# Fitting a helical minibinder to a TetR/AcrR family protein

The target is a TetR/AcrR family transcriptional regulator C-terminal domain-containing protein from Actinomycetes.

Target sequence: MAQAAMEPHAAEPLPQPGEDWHTWFLENTPSFRRTLLARRDGARLHAGSRPTADLDRIRCKMDFLVASGVPERPAQMAMLASGRFTVGCVLEEQAETGAGDTAELPPGVPEIDHESASEAGLALITGGLARQLNAR

Starting binder: SSARSILAALGQEFDSHDDMIEFIYEAAEEAYDDYLELEEELEEEPSEELEEERDEAIAFIVDAKAFFHW

The binder has 70 residues and three helices. Helix 1 rests on the target's Gln76, Met77 and Leu80. Helix 2 runs from target Glu72 past Met62 and Leu55 to the loop carrying Arg50 and Pro51. Helix 3 lies between that loop and target Met79 to Arg84, followed by the binder's terminal Trp70.

Every structure and outcome here is a model's prediction, not a laboratory measurement. Each step mutates the parent sequence, meaning the best binder so far, and is judged against it.

## Helix 3 and the tail

Step 1 is Asp33→Ser/Leu36→Phe/Ala66→Ile. In helix 2, Asp33 pairs with target Arg50 and Leu36 has no steady contact; in helix 3, Ala66 touches target Gly83. Is this likely to make the binder stickier?

Prediction: no, likely less sticky. Ile66 extends to target Arg84 and Val87, but neither Ser33 nor Phe36 engages. The lost salt bridge may outweigh the added packing.

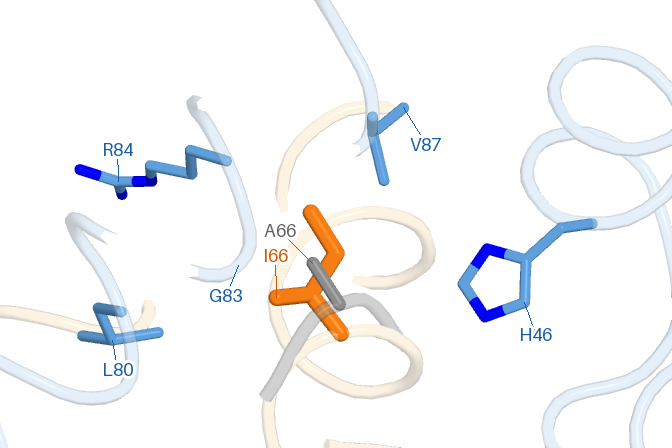
Ala66→Ile near target Gly83, Arg84 and Val87, with the old side chain gray, the new one orange and target residues blue. These views use one predicted model apiece and draw its polar contacts as dashes; some don't hold up in repeat predictions, and the text doesn't count them.

Step 2 is Asp15→Glu/Asp63→Asn/Trp70→Ser. Loop residue Asp15 is free, Asp63 pairs with target Arg84, and Trp70 packs among target Trp24, Phe25, Met79 and their neighbors. Does this cost any binding?

Prediction: no, it gains binding, and this becomes the parent sequence. Glu15 grazes target Glu72, Asn63 touches Arg84 without a salt bridge, and Ser70 meets Phe32 while keeping its backbone hydrogen bonds. Perhaps tryptophan crowds the site, though the contacts don't explain the gain.

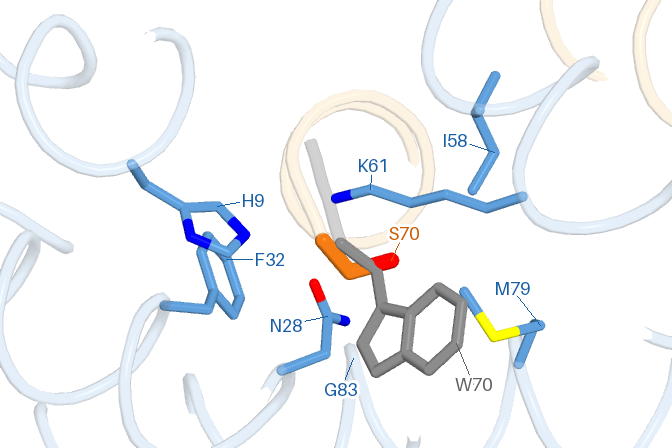
Trp70→Ser among target His9, Asn28, Phe32, Lys61 and Met79.

## Helices 1 and 2

Step 3 is Leu10→Phe. Leu10, in helix 1, lies against target Met77 and Leu80, and its backbone bonds to Arg73. Keep, cut, or indifferent?

Prediction: indifferent; binding is flat. Phe10 adds target Gln76 but gives up the backbone bond. The patch seems to accept either hydrophobic residue.

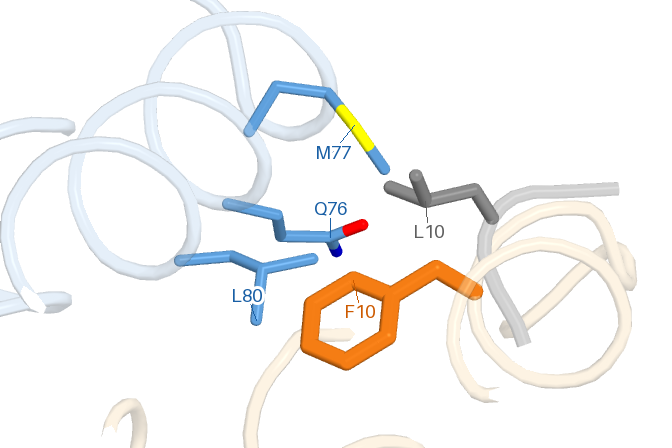
Leu10→Phe beside target Gln76, Met77 and Leu80, with the old binder overlaid on the new pose.

Step 4 is Ala9→Tyr/Tyr32→Ile/Phe68→Met. Ala9 has no steady partner, Tyr32 covers target Ser49 to Pro51, and Phe68 meets target Ala53 and Leu55. Does this variant hold on more tightly?

Prediction: seemingly not; its grip loosens sharply. Tyr9 finds nothing, Ile32 loses target Ser49, and Met68 only brushes the surface. Broad aromatic rings probably cover this loop better.

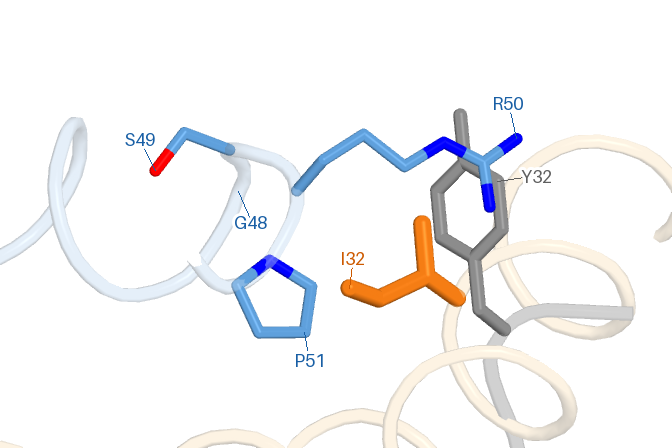
Tyr32→Ile against target Gly48, Ser49, Arg50 and Pro51.

Step 5 is Glu13→Lys/Glu15→Lys/Tyr25→Trp. The two loop glutamates graze target Arg73 and Glu72, respectively, and Tyr25 rests on target Leu55. Is the variant a stronger binder or a weaker one?

Prediction: a weaker one. Trp25 adds target Ala53, while neither lysine makes steady contact. Positive charge near target Arg73 may be unwelcome.

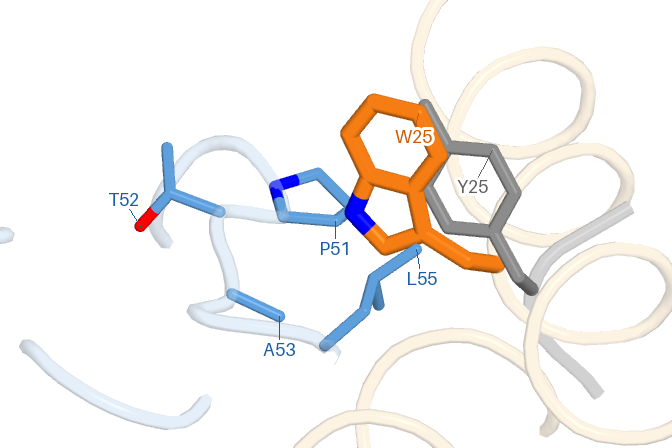
Tyr25→Trp near target Pro51, Thr52, Ala53 and Leu55.

Step 6 is His17→Val/Ile24→Leu/Ala28→Pro, all in helix 2. His17 hydrogen-bonds to target Asp63 and Glu72, Ile24 skims Leu80, and Ala28 touches Pro51. Does binding rise?

Prediction: no, it falls steeply. Val17 packs against target Arg59 and Met62, but its side chain cannot bond to the acids. Leu24 skims target Leu55. Pro28 still meets target Pro51, yet may distort its own helix.

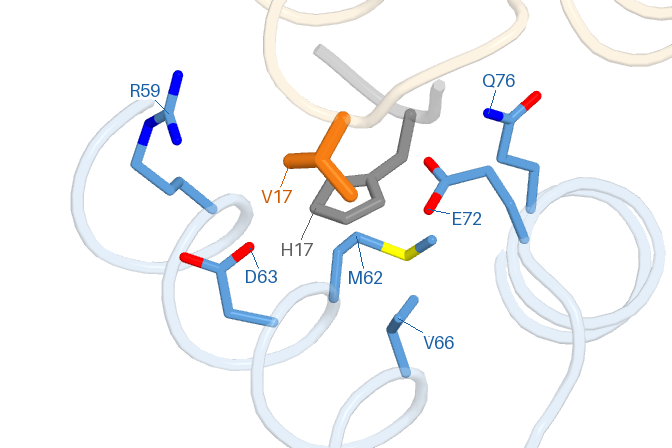
His17→Val near target Arg59, Met62, Asp63 and Glu72.

## The target's charged rim

Step 7 is Asp33→Glu, at the salt bridge to target Arg50. Is the binder likely to get stickier?

Prediction: no, likely unchanged. Glu33 forms the same bridge, suggesting that the flexible arginine accommodates either length of acid.

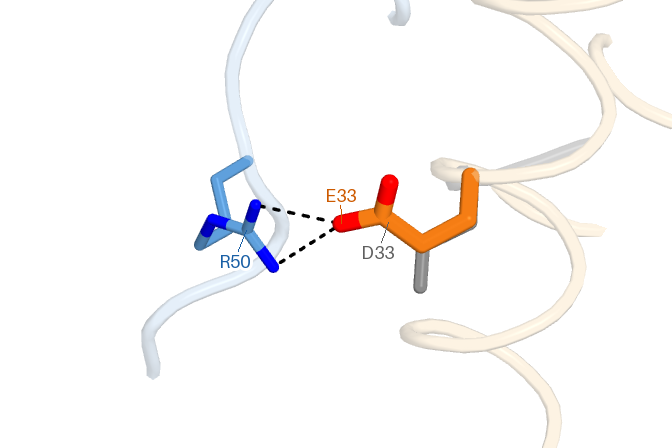
Asp33→Glu beside target Arg50.

Step 8 is Ser16→Asn/Met20→Leu/Ile58→Val. Ser16 brushes target Glu72 and Gln76, Met20 contacts target Met62, Gln76 and Leu80, and the binder's Ile58 has no steady partner. Is there a cost in binding?

Prediction: no cost; binding holds. Asn16 behaves like serine, Leu20 keeps only target Gln76, and Val58 grazes target Ala47. Methionine's extra reach appears dispensable here.

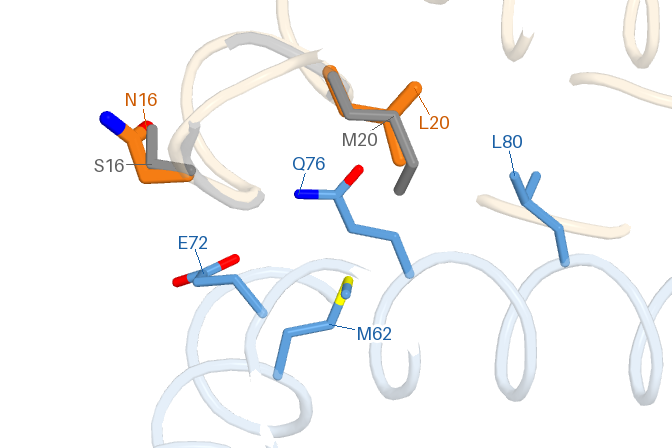
Met20→Leu and Ser16→Asn near target Met62, Glu72, Gln76 and Leu80.

Step 9 is His17→Arg. Besides bonding to target Asp63 and Glu72, the histidine packs against target Met62 and Val66. What's the call: keep, cut, or indifferent?

Prediction: keep; binding improves, giving a new parent sequence. Arg17 retains that packing and forms salt bridges with both acids. A long, positively charged side chain likely suits them better than a mostly neutral histidine.

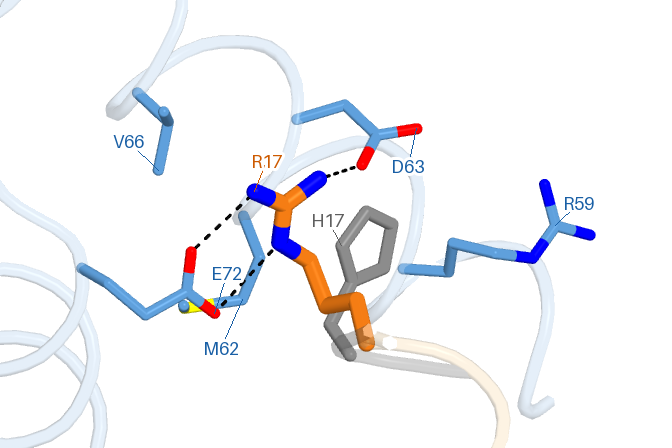
His17→Arg near target Met62, Asp63, Val66 and Glu72, with the old binder overlaid on the new pose.

## Around the target's Met79 and Gly83

Step 10 is Leu7→Ile/Glu29→Lys/Ser70→Arg. Leu7 touches target Met77, Glu29 pairs with target Arg50, and Ser70 sits against target Met79, its backbone bonded to His9, Asn28 and Lys61. Does the variant grip more tightly?

Prediction: seemingly not; it holds far more loosely. The model cannot place it reliably, so its contacts are unknown. Lys29 might repel target Arg50, and Arg70 might crowd the tail's site.

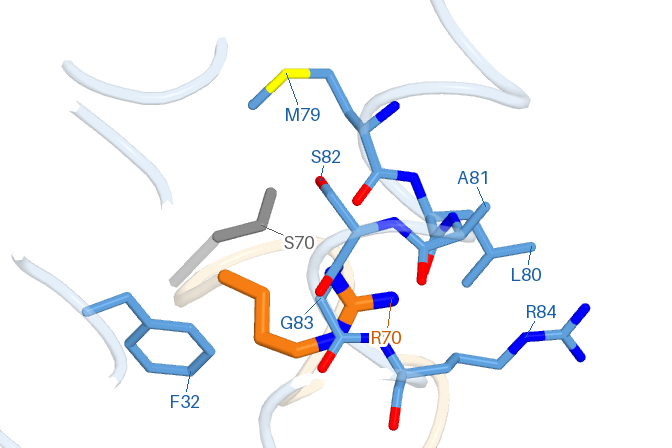
Ser70→Arg near target Phe32, Met79 and Gly83, with the variant overlaid on the parent's pose.

Step 11 is Ala66→Ile alone. Ala66 now touches target Gly83 and Arg84. Which describes the variant better, stronger or weaker?

Prediction: neither; it binds equivalently. Ile66 adds target Val87, while the binder's Phe67 loses target Leu80 and Asn63 loses Arg84. The gains and losses may cancel.

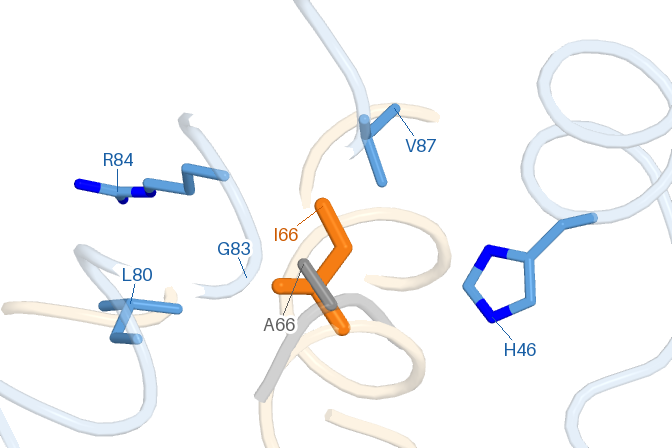
Ala66→Ile beside target Leu80, Gly83, Arg84 and Val87.

Step 12 is Ile21→Glu/Tyr32→Met/Phe67→Ile. Ile21 nestles against target Leu55, Ile58 and Arg59, Tyr32 covers the Arg50 loop, and Phe67 contacts target Ile58, Gln76, Met79 and Leu80. Does binding go up?

Prediction: no, it drops heavily, and no dependable pose emerges. Putting a charge on a hydrophobic patch while removing two rings plausibly undermines the interface.

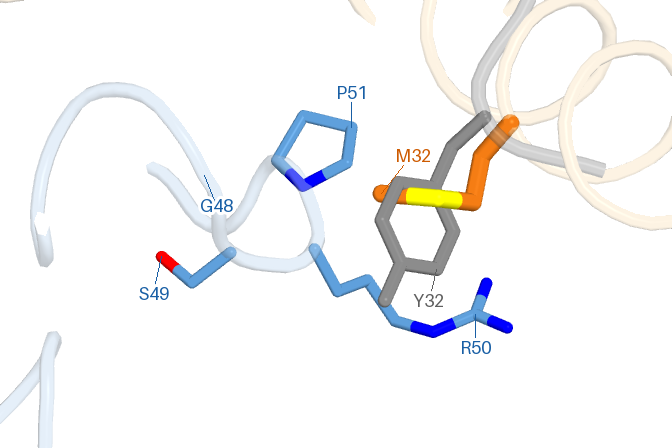
Tyr32→Met near target Ser49, Arg50 and Pro51, with the variant overlaid on the parent's pose.

## Salt bridges and their hydrophobic neighbors

Step 13 is Arg17→Tyr/Asp18→His/Glu29→Met. Arg17 pairs with target Asp63 and Glu72, Asp18 with target Arg59, and Glu29 with target Arg50. Should we expect a stickier binder?

Prediction: no, likely less sticky. Tyr17 and His18 hydrogen-bond to target Asp63, and Met29 lies on Arg50 and Pro51. These contacts apparently fall short of the salt bridges they replace.

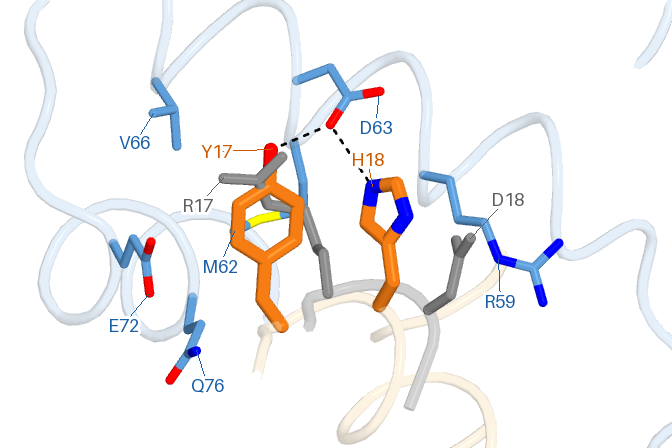
Arg17→Tyr and Asp18→His near target Arg59, Met62, Asp63 and Glu72.

Step 14 is Asp33→Ser/Ala66→Val/Phe67→Ile. Asp33 bridges to target Arg50, Ala66 meets target Gly83 and Arg84, and Phe67 reaches from target Ile58 to Leu80. Do we give up any binding?

Prediction: yes, binding is lost. Val66 picks up target Leu80, but Ser33 disengages and Ile67 keeps only Leu80. The missing charge, the missing ring or both could be responsible.

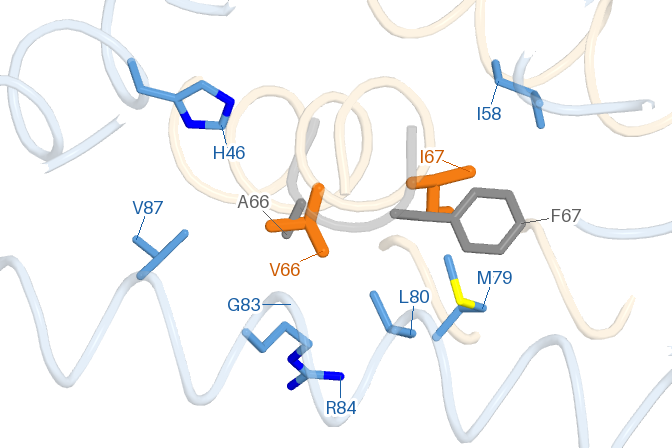
Ala66→Val and Phe67→Ile among target Ile58, Met79, Leu80, Gly83 and Arg84.

Step 15 is Arg17→His/Tyr25→Ser/Glu29→Tyr. Arg17 spans the target's two acids, Tyr25 rests on target Thr52 and Leu55, and Glu29 meets Arg50 and Pro51. Do we keep it, cut it, or shrug?

Prediction: cut; binding worsens greatly. His17 returns to hydrogen bonds, undoing step 9, and Ser25 hardly reaches target Leu55. Tyr29 bonds to the backbone of target Pro51, but both salt bridges to Arg50 vanish, including Asp33's. These losses probably compound.

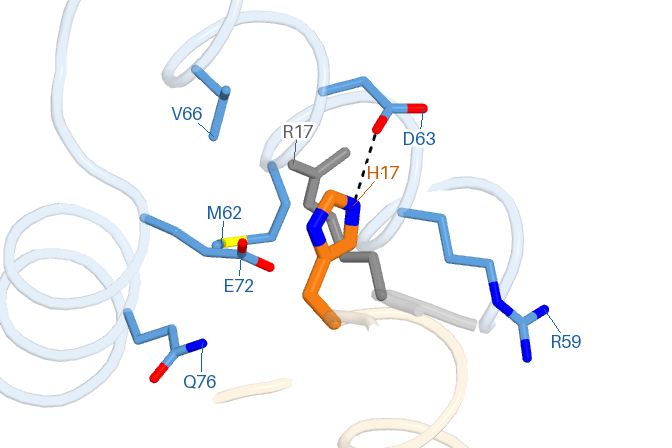
Arg17→His beside target Met62, Asp63, Val66 and Glu72.

## The target's Pro51 loop and adjoining helix

Step 16 is Ala8→Glu/Lys65→Leu/Ala66→Ile. Ala8 is free, Lys65 hydrogen-bonds to target His46, Ser49 and Arg50, and Ala66 touches target Gly83 and Arg84. Does this variant hold the target more tightly?

Prediction: seemingly yes, and it becomes the parent sequence. Glu8 stays free, Leu65 sits on target Pro51, and Ile66 adds target Leu45 and Val87. The binder's Tyr32 gains a bond to the Arg50 backbone, while Glu29 loses its salt bridge. Ile66 alone was neutral, so the gain may come from avoiding a buried lysine or from the combination.

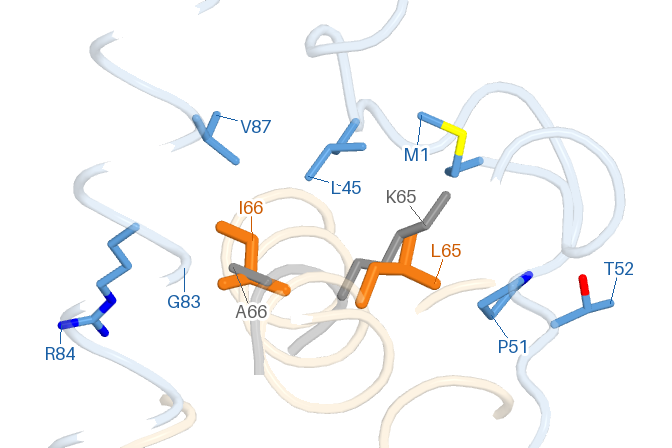
Lys65→Leu and Ala66→Ile near target Leu45, Pro51, Gly83, Arg84 and Val87.

Step 17 is Ala28→Ile/Glu29→Leu/Phe67→Leu. Ala28 and Glu29 now only skim the target's Pro51 loop, while Phe67 contacts target Ile58, Gln76 and Met79. Stronger binder, or weaker?

Prediction: a much weaker one, which the model cannot position with confidence. Ile28 may crowd the loop, or leucine may underfill the ring's site.

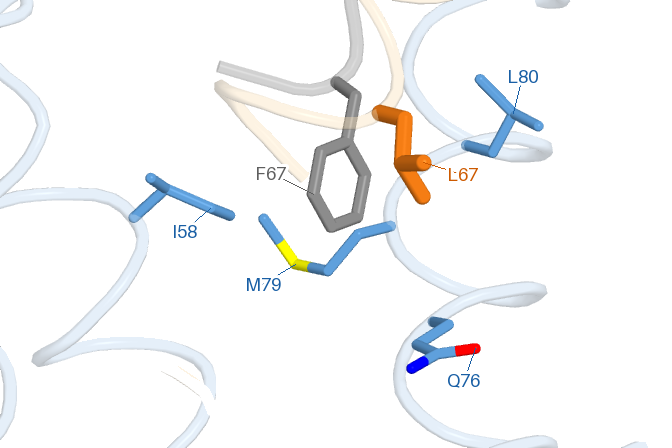
Phe67→Leu among target Ile58, Gln76, Met79 and Leu80, with the variant overlaid on the parent's pose.

Step 18 is Ile21→Trp/Glu29→His/Tyr35→Leu. Ile21 contacts target Leu55, Ile58 and Arg59, Glu29 brushes Arg50 and Pro51, and Tyr35 has no steady partner. Does binding rise?

Prediction: no, it falls. Trp21 adds target Met62, His29 bonds to Arg50 and Pro51, and Leu35 grazes His46. However, the binder's Arg17 ends up close to the like-charged target Arg59, and helix 1 loses contacts with Arg73 and Leu80. The bulky tryptophan may be shifting the fit.

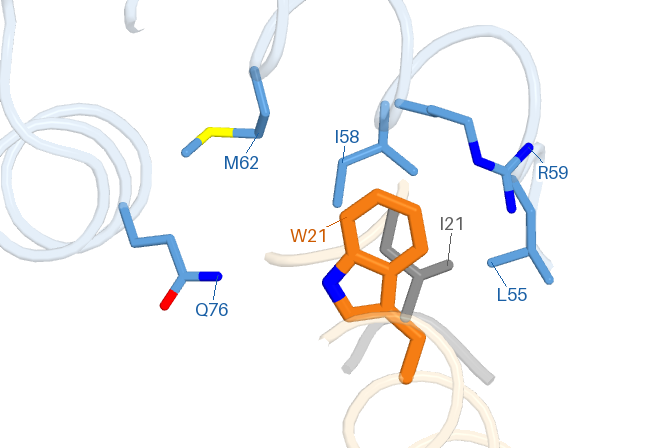
Ile21→Trp against target Leu55, Ile58, Arg59 and Met62.

## What this target wants

The best design comes from step 16 and carries Ala8→Glu/Asp15→Glu/His17→Arg/Asp63→Asn/Lys65→Leu/Ala66→Ile/Trp70→Ser. It is predicted to bind far better than the start, with a confidently modelled interface.

Final binder: SSARSILEALGQEFESRDDMIEFIYEAAEEAYDDYLELEEELEEEPSEELEEERDEAIAFIVNALIFFHS

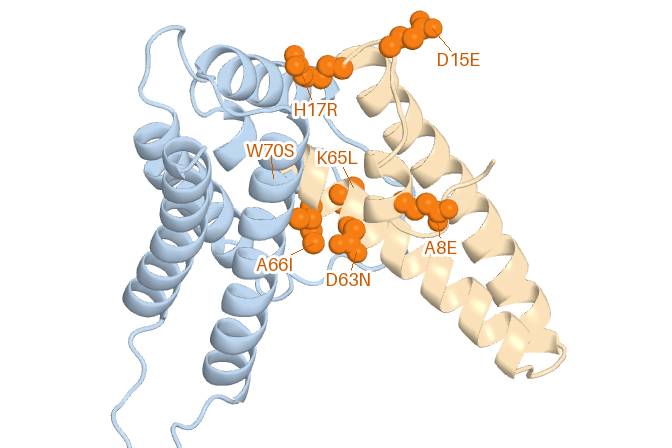
The final complex, with the target pale blue, the binder pale orange and side chains that differ from the start as orange spheres.

The predictions favor complementary charges at the rim. The clearest case is binder Arg17 between target Asp63 and Glu72, the only mutation that helps when tested alone. They also favor Asp18 facing target Arg59, and either acid at binder position 33 facing Arg50.

In the middle, they favor hydrophobic side chains: binder Ile21 and Tyr25 on target Leu55, Tyr32 and Leu65 on Pro51, Phe67 against Ile58 and Met79, and Phe68 on Ala53 and Leu55. Binder position 10 takes leucine or phenylalanine, position 66 has room for isoleucine, and a small serine at position 70 preserves the tail's backbone bonds.

The predictions disfavor removing the binder's rings at 32, 67 and 68, putting charge or bulk at 21, placing proline or isoleucine at 28, and facing target arginines with lysines. These warnings all come from grouped mutations, so the blame on any one residue remains an inference.